Sequence changes in a minibinder against glutathionylspermidine amidase/synthetase

Target, glutathionylspermidine amidase/synthetase from Gammaproteobacteria: MPTARVILFALLASLAGAPLSAEESALPPACRTDCVATFGSVLGRSPAGVEAYSNCSARCVLPRPNRLDGTYTGIQWQCVEYARRWLLARHGVVFGDVDVAADIWTRIDSVQRVADGAEFPLRAFLNGADSAPEVGDLLVYGRDYLRTGHVAIVTRRLADGVEVAEQNYLNQPWPADHARRIELIEHGGRWWLLDPYLIGWKRPELQP

Starting binder: MKKIKISEESFQKLIKRVVKEVREFNEEYKDDPEGRKEYKQSMLELMVKRYPLSDEQVEKLRKALEEV

The two are predicted to dock like this:
């Protein structure tokens, strides 16, 4: 009977044959079906080095928190999470919680420095303002956009456009160090970004 | 309110972006025809509110949205 215990490695074979836990690998359908880029894969990297990750689709909601160096940034991989993480990585500041991105416009009027809790204004400029968008501005979109709004970060100012970094927009690999370019026009000392549902831009005014 | 009219060139760029956005929404919400109708209407209202469009440009925008 000496080899019966070796054949008991059939336990090993039965363990090897055990199915992987489907529930541990299962994402909600909106987070795993027909993704151009799978949930959590890198889409691109901003000039400041902040990576954007795929949410698979705009309708994916997976309540999985993210942190950068112990500081909460948001829910993986929503647009709000990217904007907060970008500000944290670049400036050491964060903004408060919102239910949807559009609420950044109506409810968030400051950012807070993580190191000491100091607060700084988050100044609002309506699309059509007499101050053009600048690098580090938050582009905020109204609630009618995808029923939640949207938020992006201006990462480069061009003569006739801005380049932005963002999460949960199209969820596909970026063409460069930015997700897209938005056309910018000037008329009569006022500035418009040519992007539907854009309310305007909010600027952290960081002073020592 | 001071009337500021954007150039026809800039308006055509804006319409291209609007049409693209509505087509992307339509694809994502294929099973929600009422939602697609509401999205187009809210787009028209927002564009008229936020951009200094002439009456002619508003009519062109309405026509472009009817075709999407």
């Amino acid at each position: 009977m000496p080899t019966a215990r070796v054949i008991l490695f059939a336990l090993l074979a039965s363990l090897a044959g055990a199915p992987l836990s489907a529930e541990e690998s299962a994402l909600p359908p909106a987070c795993r079906t027909d993704c151009v880029a799978t949930f959590g894969s890198v889409l691109g990297r901003s000039p400041a080095g902040v990576e954007a990750y795929s949410n698979c689709s705009a309708r994916c909601v997976l309540p999985r928190p993210n942190r950068l160096d112990g500081t909460y940034t948001g829910i993986q991989w929503q647009c709000v999470e990217y904007a907060r993480r970008w500000l944290l990585a670049r400036h050491g500041v964060v903004f408060g919680d919102v239910d949807v991105a559009a609420d950044i416009w109506t409810r968030i009027d400051s950012v807070q420095r993580v190191a000491d809790g100091a607060e700084f204004p988050l100044r609002a400029f309506l699309n059509g303002a007499d101050s053009a968008p600048e690098v580090g501005d938050l582009l905020v979109y109204g609630r009618d956009y995808l029923r939640t709004g949207h938020v992006a970060i201006v990462t480069r100012r061009l003569a006739d456009g801005v380049e932005v970094a963002e999460q949960n927009y199209l969820n596909q690999p970026w063409p460069a160090d930015h997700a897209r370019r938005i056309e910018l026009i000037e008329h009569g000392g006022r500035w418009w970004l040519l992007d539907p549902y854009l309310i305007g831009w909010k600027r952290p005014e960081l002073q020592p | 309110m001071k009337k500021i009219k954007i150039s026809e060139e800039s308006f055509q760029k804006l319409i291209k972006r609007v049409v693209k956005e509505v087509r992307e929404f339509n694809e994502e919400y294929k099973d929600d025809p009422e939602g697609r109708k509401e999205y187009k209407q809210s787009m028209l209202e927002l564009m008229v509110k936020r951009y200094p469009l002439s009456d002619e440009q508003v009519e062109k925008l309405r026509k472009a949205l009817e075709e999407v």

Nothing here was measured: every structure and every effect on binding is a computed prediction.

Variant 1. For binding to the target, Lys13Leu, Arg17Gly and Phe25Trp together were predicted to be very harmful. In the parent, the starting design, Lys13 formed a salt bridge with target Glu183, and Phe25 lay against target Leu146. Arg17, on the same helix, paired with target Asp195, hydrogen-bonded to Tyr169 and packed on Pro196. The variant could not be placed reliably. Removing both positive charges was a plausible cause, though no single change could be blamed.

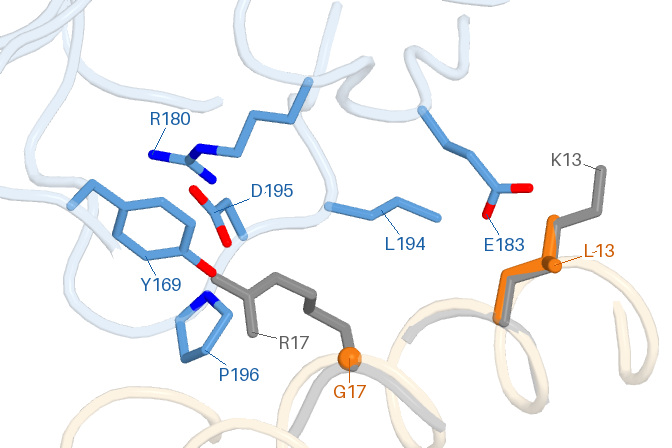
Arg17Gly and Lys13Leu laid onto the parent's pose near target Tyr169, Glu183 and Asp195, with old side chains gray, new ones orange and target residues blue. Throughout, dashed lines are the polar contacts of just the one model drawn; only those that persist from model to model count as bonds in the text.

Variant 2. A quick pass on Glu28Lys, Ser42Ala and Pro52Gln suggested that they greatly hurt predicted binding. The parent's Glu28 had rested against target Arg59, Ser42 had hydrogen-bonded to target Tyr197, and Pro52 had covered target Trp192. No trustworthy complex emerged. A lysine beside Arg59 might have been repelled, but that change was not tested alone.

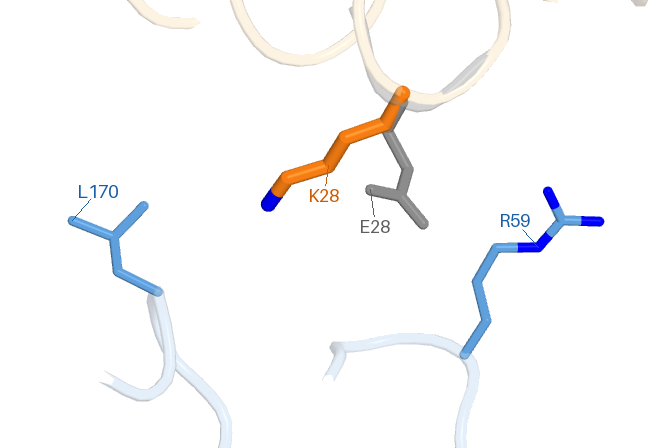
Glu28Lys laid onto the parent's pose, with target Arg59 and Leu170.

Variant 3. For the Ile6Leu, Leu14Tyr and Ser42Met variant, the predicted strength of binding shrank sharply. Binder Ile6 and Leu14 had made hydrophobic contacts with target Ile185 and Leu194, while Ser42 had sat by target Asp144 and Tyr197. The larger tyrosine and methionine may have crowded these sites, but the variant's position was too uncertain to tell.

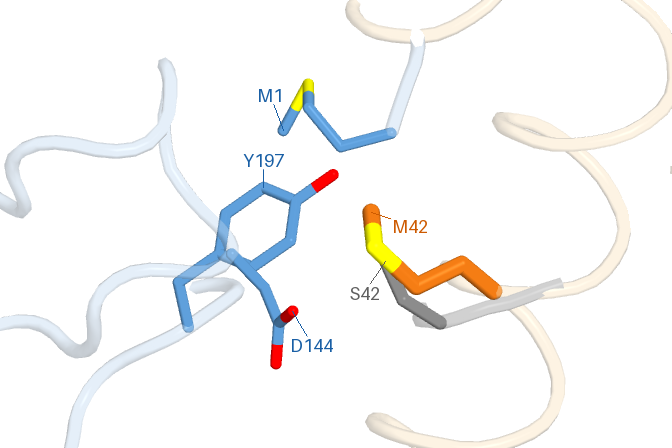
Ser42Met with target Asp144 and Tyr197.

Variant 4. Carrying Glu24Val, the binder was predicted to bind far better than the parent. Glu24, in the first helix, had only grazed target Tyr169 and Leu170, whereas valine packed against both. A compact hydrophobic group probably suited this ring and aliphatic side chain better than a carboxylate, which is costly to take out of water. Binder Asp31 also gained a salt bridge to target Arg59, and binder Arg50 a hydrogen bond to the backbone of target Tyr197. This variant became the parent.

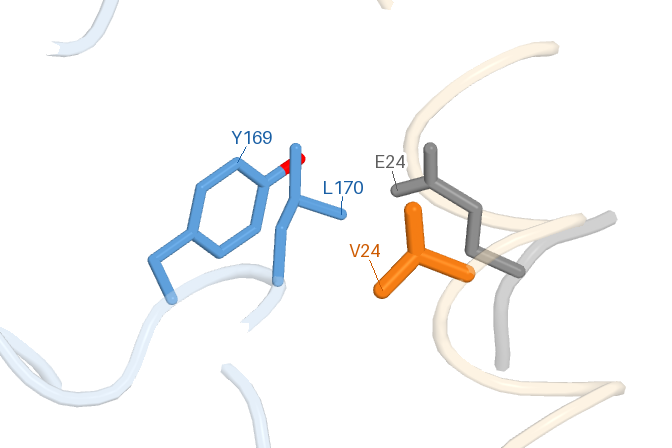
Glu24Val with target Tyr169 and Leu170.

Variant 5. Applied to the new parent, Tyr29Leu disfavored predicted binding. Tyr29, at the end of the first helix, had packed against target Arg59 and Arg147, but leucine made no lasting contact. An aromatic ring can lie along arginine side chains, and leucine probably lacked the reach and flat face to do so. Binder Val24 also lost touch with target Leu170, and the tyrosine was kept.

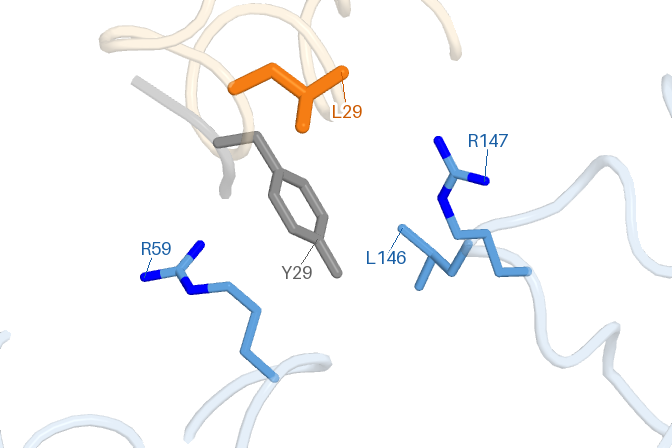
Tyr29Leu with target Arg59, Leu146 and Arg147.

Variant 6. For binding to the target, Asp31Ser was predicted to be harmful. Asp31, in the loop between the helices, had formed a salt bridge with target Arg59. The short, neutral serine found no stable partner. Binder Glu28 took up a salt bridge with that arginine, but this apparently did not compensate, and Asp31 stayed.

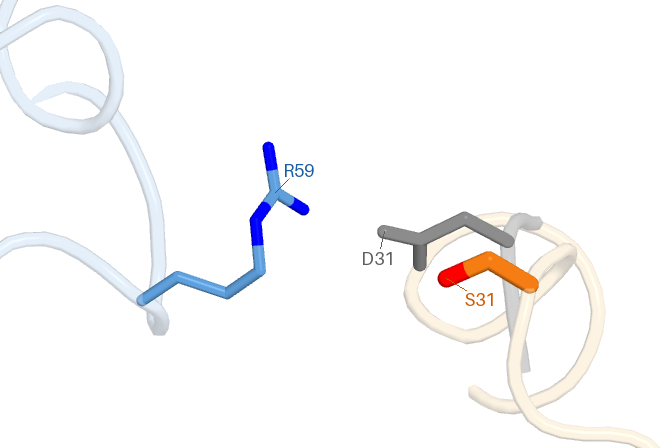
Asp31Ser with target Arg59.

Variant 7. A first look at Val24Thr, Phe25Leu and Pro52Gly pointed to much weaker predicted binding. Thr24 kept target Leu170 but lost Tyr169, Leu25 kept target Leu146 but lost Arg147, and Gly52 gave up the proline's contact with target Trp192. The binder shifted, losing contacts with target Glu183, Ile185 and His187. Each change removed nonpolar surface, which may have loosened the fit, though their separate effects were unknown.

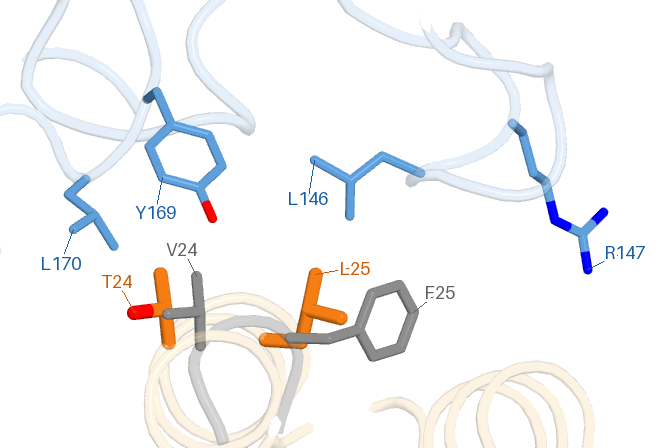
Val24Thr and Phe25Leu with target Leu146, Arg147, Tyr169 and Leu170.

Variant 8. With Glu21Lys, Tyr29Leu and Asp32Thr, the computed strength of binding fell steeply. The parent's Glu21 had hydrogen-bonded to target Tyr145 and Tyr169, and its Asp32 had paired with target Arg147. The variant had no dependable placement. Tyr29Leu had already been unfavorable alone, and losing both carboxylates probably added to the cost.

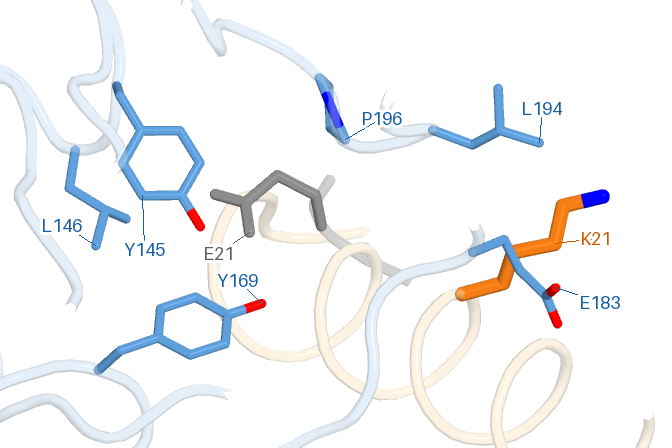
Glu21Lys laid onto the parent's pose, with target Tyr145, Tyr169 and Pro196.

Variant 9. Carrying Ile4Val, Met43Lys and Arg50Ser, the binder was expected to bind far worse than the parent. Ile4 had touched target His187. In the second helix, Met43 had packed on target Pro196 and Tyr197, while Arg50 had hydrogen-bonded to the backbone of target Tyr197 and Leu198. No convincing pose remained. Putting a charge against those rings, or shortening the arginine, could each have contributed.

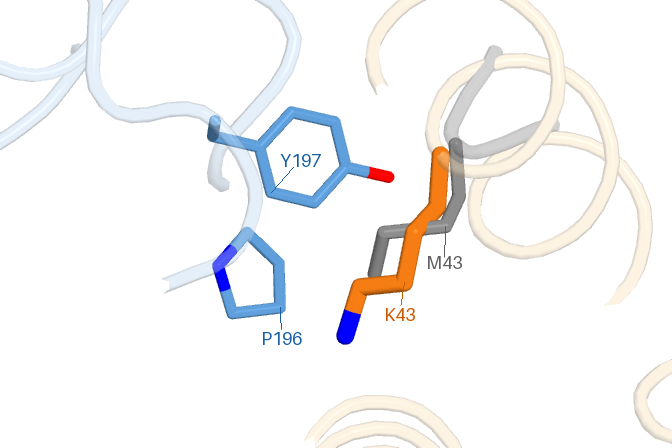
Met43Lys with target Pro196 and Tyr197.

Variant 10. Applied to the parent, Arg17Lys strongly disfavored predicted binding. Lysine still touched target Pro196 and hydrogen-bonded to the backbone of Leu194, but the salt bridge with Asp195 and the hydrogen bond to Tyr169 were gone. The binder's Leu14, Glu21 and Val24 lost contacts too. Positive charge alone was evidently not enough: arginine's broad guanidinium group can serve several partners at once, which probably anchored the helix.

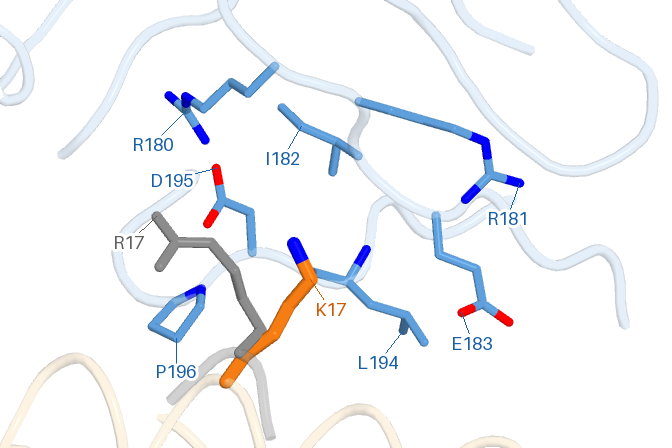
Arg17Lys with target Arg180, Leu194, Asp195 and Pro196.

Variant 11. For binding to the target, Lys5Arg, Leu14Met and Asp31Gln together were predicted to be highly detrimental. The parent's Lys5 had only brushed target His187, Leu14 had packed on target Leu194, and Asp31 had paired with target Arg59. The complex could not be modelled with confidence. Neutralizing position 31 had been costly before, but the other changes may also have mattered.

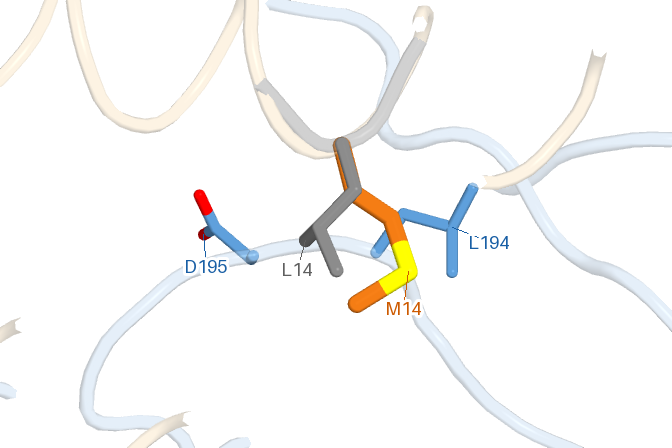
Leu14Met laid onto the parent's pose, with target Leu194 and Asp195.

Variant 12. On a quick pass, Lys13Asn seemed neutral for predicted binding. The salt bridge from Lys13 to target Glu183 gave way to a hydrogen bond from asparagine, and binder Ser10 gained a hydrogen bond to the same glutamate. A neutral polar group thus appeared able to stand in for the charge. The parent was retained.

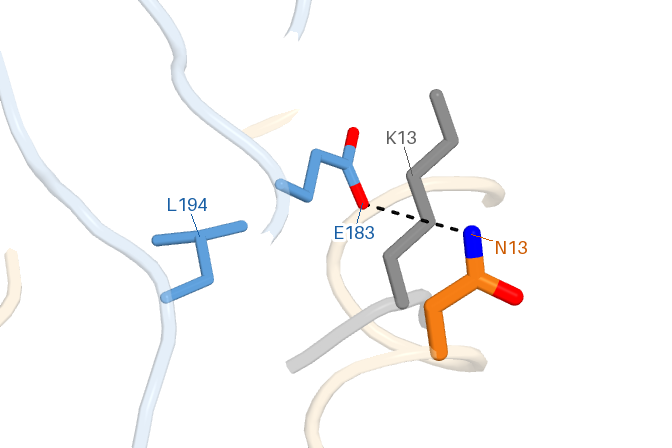
Lys13Asn with target Glu183 and Leu194.

Variant 13. For the Lys13Phe variant, the predicted strength of binding dropped greatly. Phenylalanine lay against target Glu183 but could offer it neither a charge nor a hydrogen bond. One helical turn away, binder Arg17 stopped packing on target Asp195 and Pro196. Since asparagine had been tolerated, the likely trouble was a bulky nonpolar ring beside a carboxylate, along with the disturbance to Arg17.

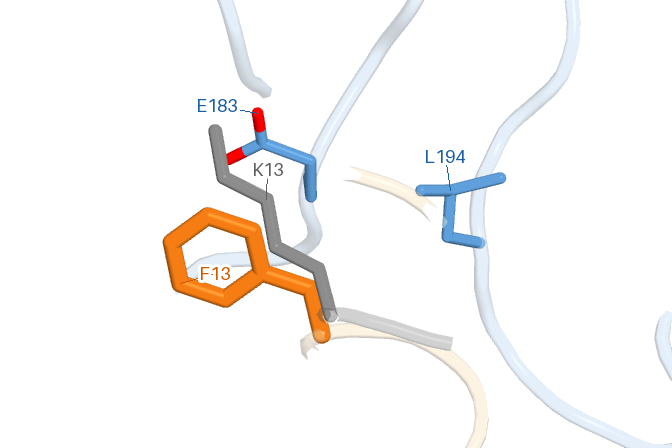
Lys13Phe with target Glu183 and Leu194.

Variant 14. Carrying Tyr39Ile, the binder was predicted to bind worse than the parent. Tyr39, in the second helix, had packed on target Tyr197 and made a backbone hydrogen bond with it. Isoleucine kept only the packing, and binder Asp32 lost its salt bridge to target Arg147. The branched side chain may have seated this end of the helix differently. Tyr39 was kept.

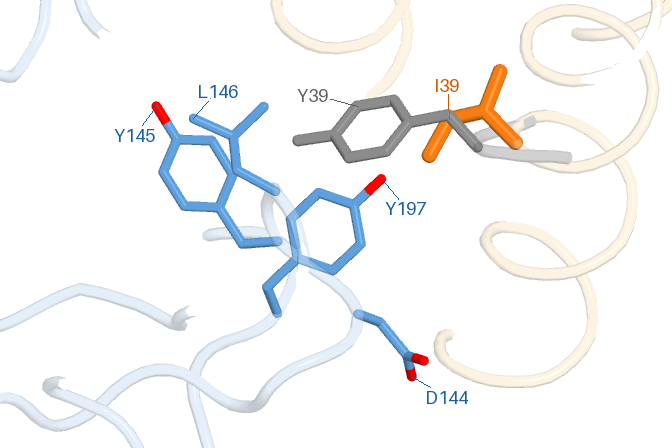
Tyr39Ile with target Asp144, Tyr145, Leu146 and Tyr197.

Variant 15. Applied to the parent, Ile4Val, Phe25Asp and Ser42Ala favored predicted binding. Val4 touched target His187 as isoleucine had. Asp25 traded the phenylalanine's packing on target Leu146 and Arg147 for a hydrogen bond to target Tyr197, while Ala42 gave up the serine's bond to that tyrosine. Binder Glu21 and Tyr39 also made new contacts with Tyr197. This rearrangement may have produced the gain, though no change was isolated. All three were carried forward, even though Ile4Val and Ser42Ala had each appeared in an unfavorable combination.

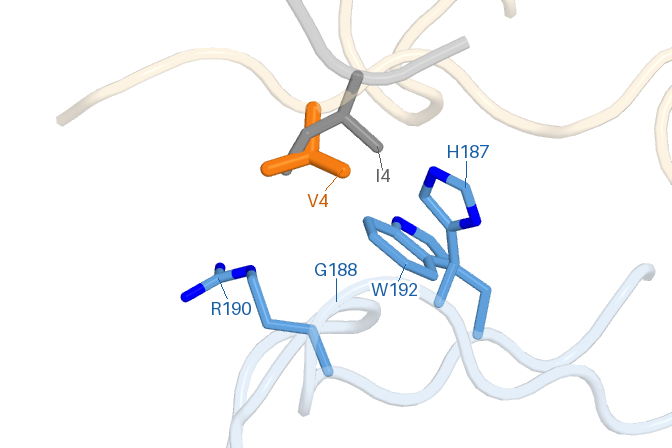
Ile4Val with target His187 and Trp192.

Variant 16. For binding to the target, Lys13His, Leu14Phe and Arg17Val were computed to be very harmful. The binder moved: His13 left target Glu183, Phe14 lay on target Asp195 and Pro196 instead of Leu194, and Val17 packed on target Pro196 and Tyr197. Valine could not replace the arginine's bonds to target Asp195 and Tyr169. That loss echoed the lysine result, although the larger ring at position 14 might also have displaced the helix.

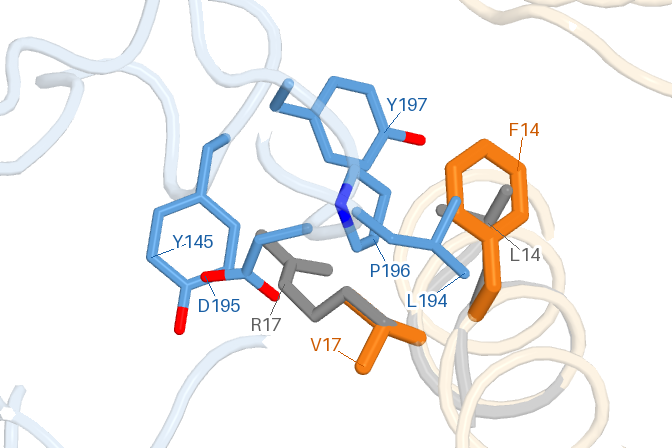
Arg17Val and Leu14Phe, with the old binder laid onto the new pose, near target Leu194, Asp195, Pro196 and Tyr197.

Variant 17. A brief look at Gln12Glu, Glu27Arg and Arg50Ser indicated much poorer predicted binding. Binder positions 12 and 27 had no persistent contact before or after. Arg50 had hydrogen-bonded to the backbone of target Tyr197 and Leu198 and packed on Ile199, whereas serine only skimmed target Trp192. The lost reach was the likeliest explanation, although indirect effects of the altered charges could not be excluded.

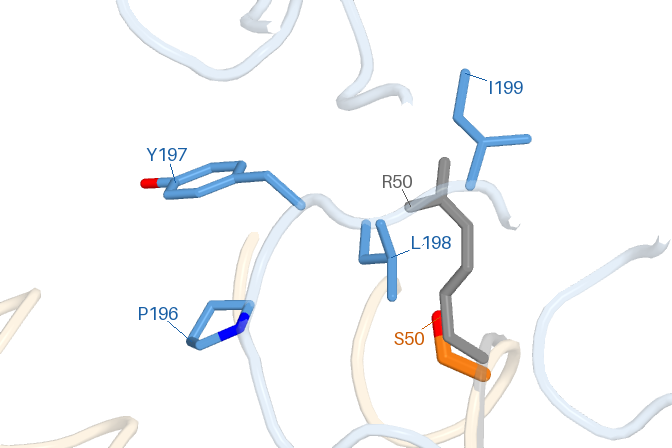
Arg50Ser with target Tyr197, Leu198 and Ile199.

Variant 18. For the Glu38Tyr, Leu46Ala and Lys49Arg variant, the predicted strength of binding grew. Tyr38, like the glutamate, stayed off the target. Ala46 gave up the leucine's packing on target Asp144 and Tyr197, and both it and Arg49 only grazed Asp144. These contacts did not explain the gain. The binder may have settled differently, since its Glu21, Val24 and Glu28 gained packing on target Tyr169, Leu170 and Ala58, respectively. All three changes were kept.

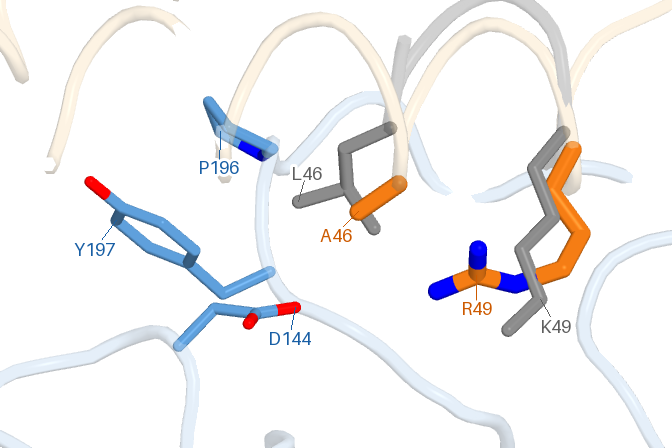
Leu46Ala and Lys49Arg with target Asp144, Pro196 and Tyr197.

Variant 18 was the best design overall, with a confidently modelled interface and far better predicted binding than the start. It combined Ile4Val, Glu24Val, Phe25Asp, Glu38Tyr, Ser42Ala, Leu46Ala and Lys49Arg.

Final binder: MKKVKISEESFQKLIKRVVKEVRVDNEEYKDDPEGRKYYKQAMLEAMVRRYPLSDEQVEKLRKALEEV

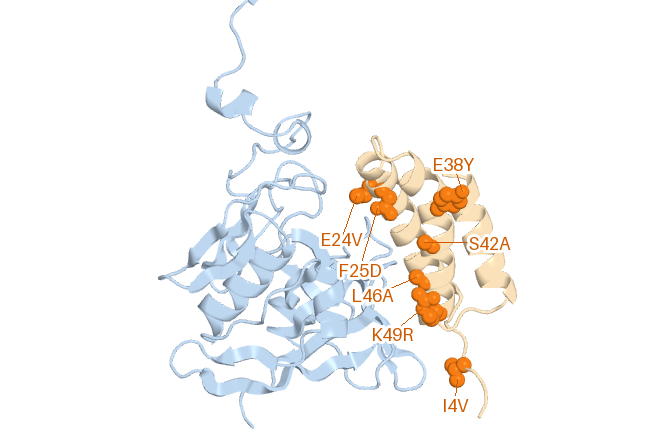
The final complex, with the target pale blue, the binder pale orange and the side chains that differ from the start as orange spheres.

The predictions favored a binder that surrounded the target loop from Leu194 to Tyr197. Binder Arg17 supplied bonds to target Asp195 and Tyr169 that lysine did not. Hydrophobic Leu14, Met43 and Met47 covered the loop, while Glu21 and Asp25 hydrogen-bonded to target Tyr169 and Tyr197, respectively. Binder Arg50, Tyr51 and Pro52 extended the interface over target Trp192, with Arg50 also reaching Ile199. Apart from Arg17, these positions were supported only by modelled contacts or combined changes.

Single changes favored a small hydrophobic side chain at binder position 24, beside target Leu170, and tyrosine over an aliphatic residue at 29 and 39. They also favored an acid at 31, although its bridge to target Arg59 was absent from the final model, where binder Asp32 still paired with target Arg147. Position 13, near target Glu183, accepted polar lysine or asparagine. The predictions argued against a bulky nonpolar ring there, against replacing Arg17 even conservatively and, less directly, against shortening Arg50.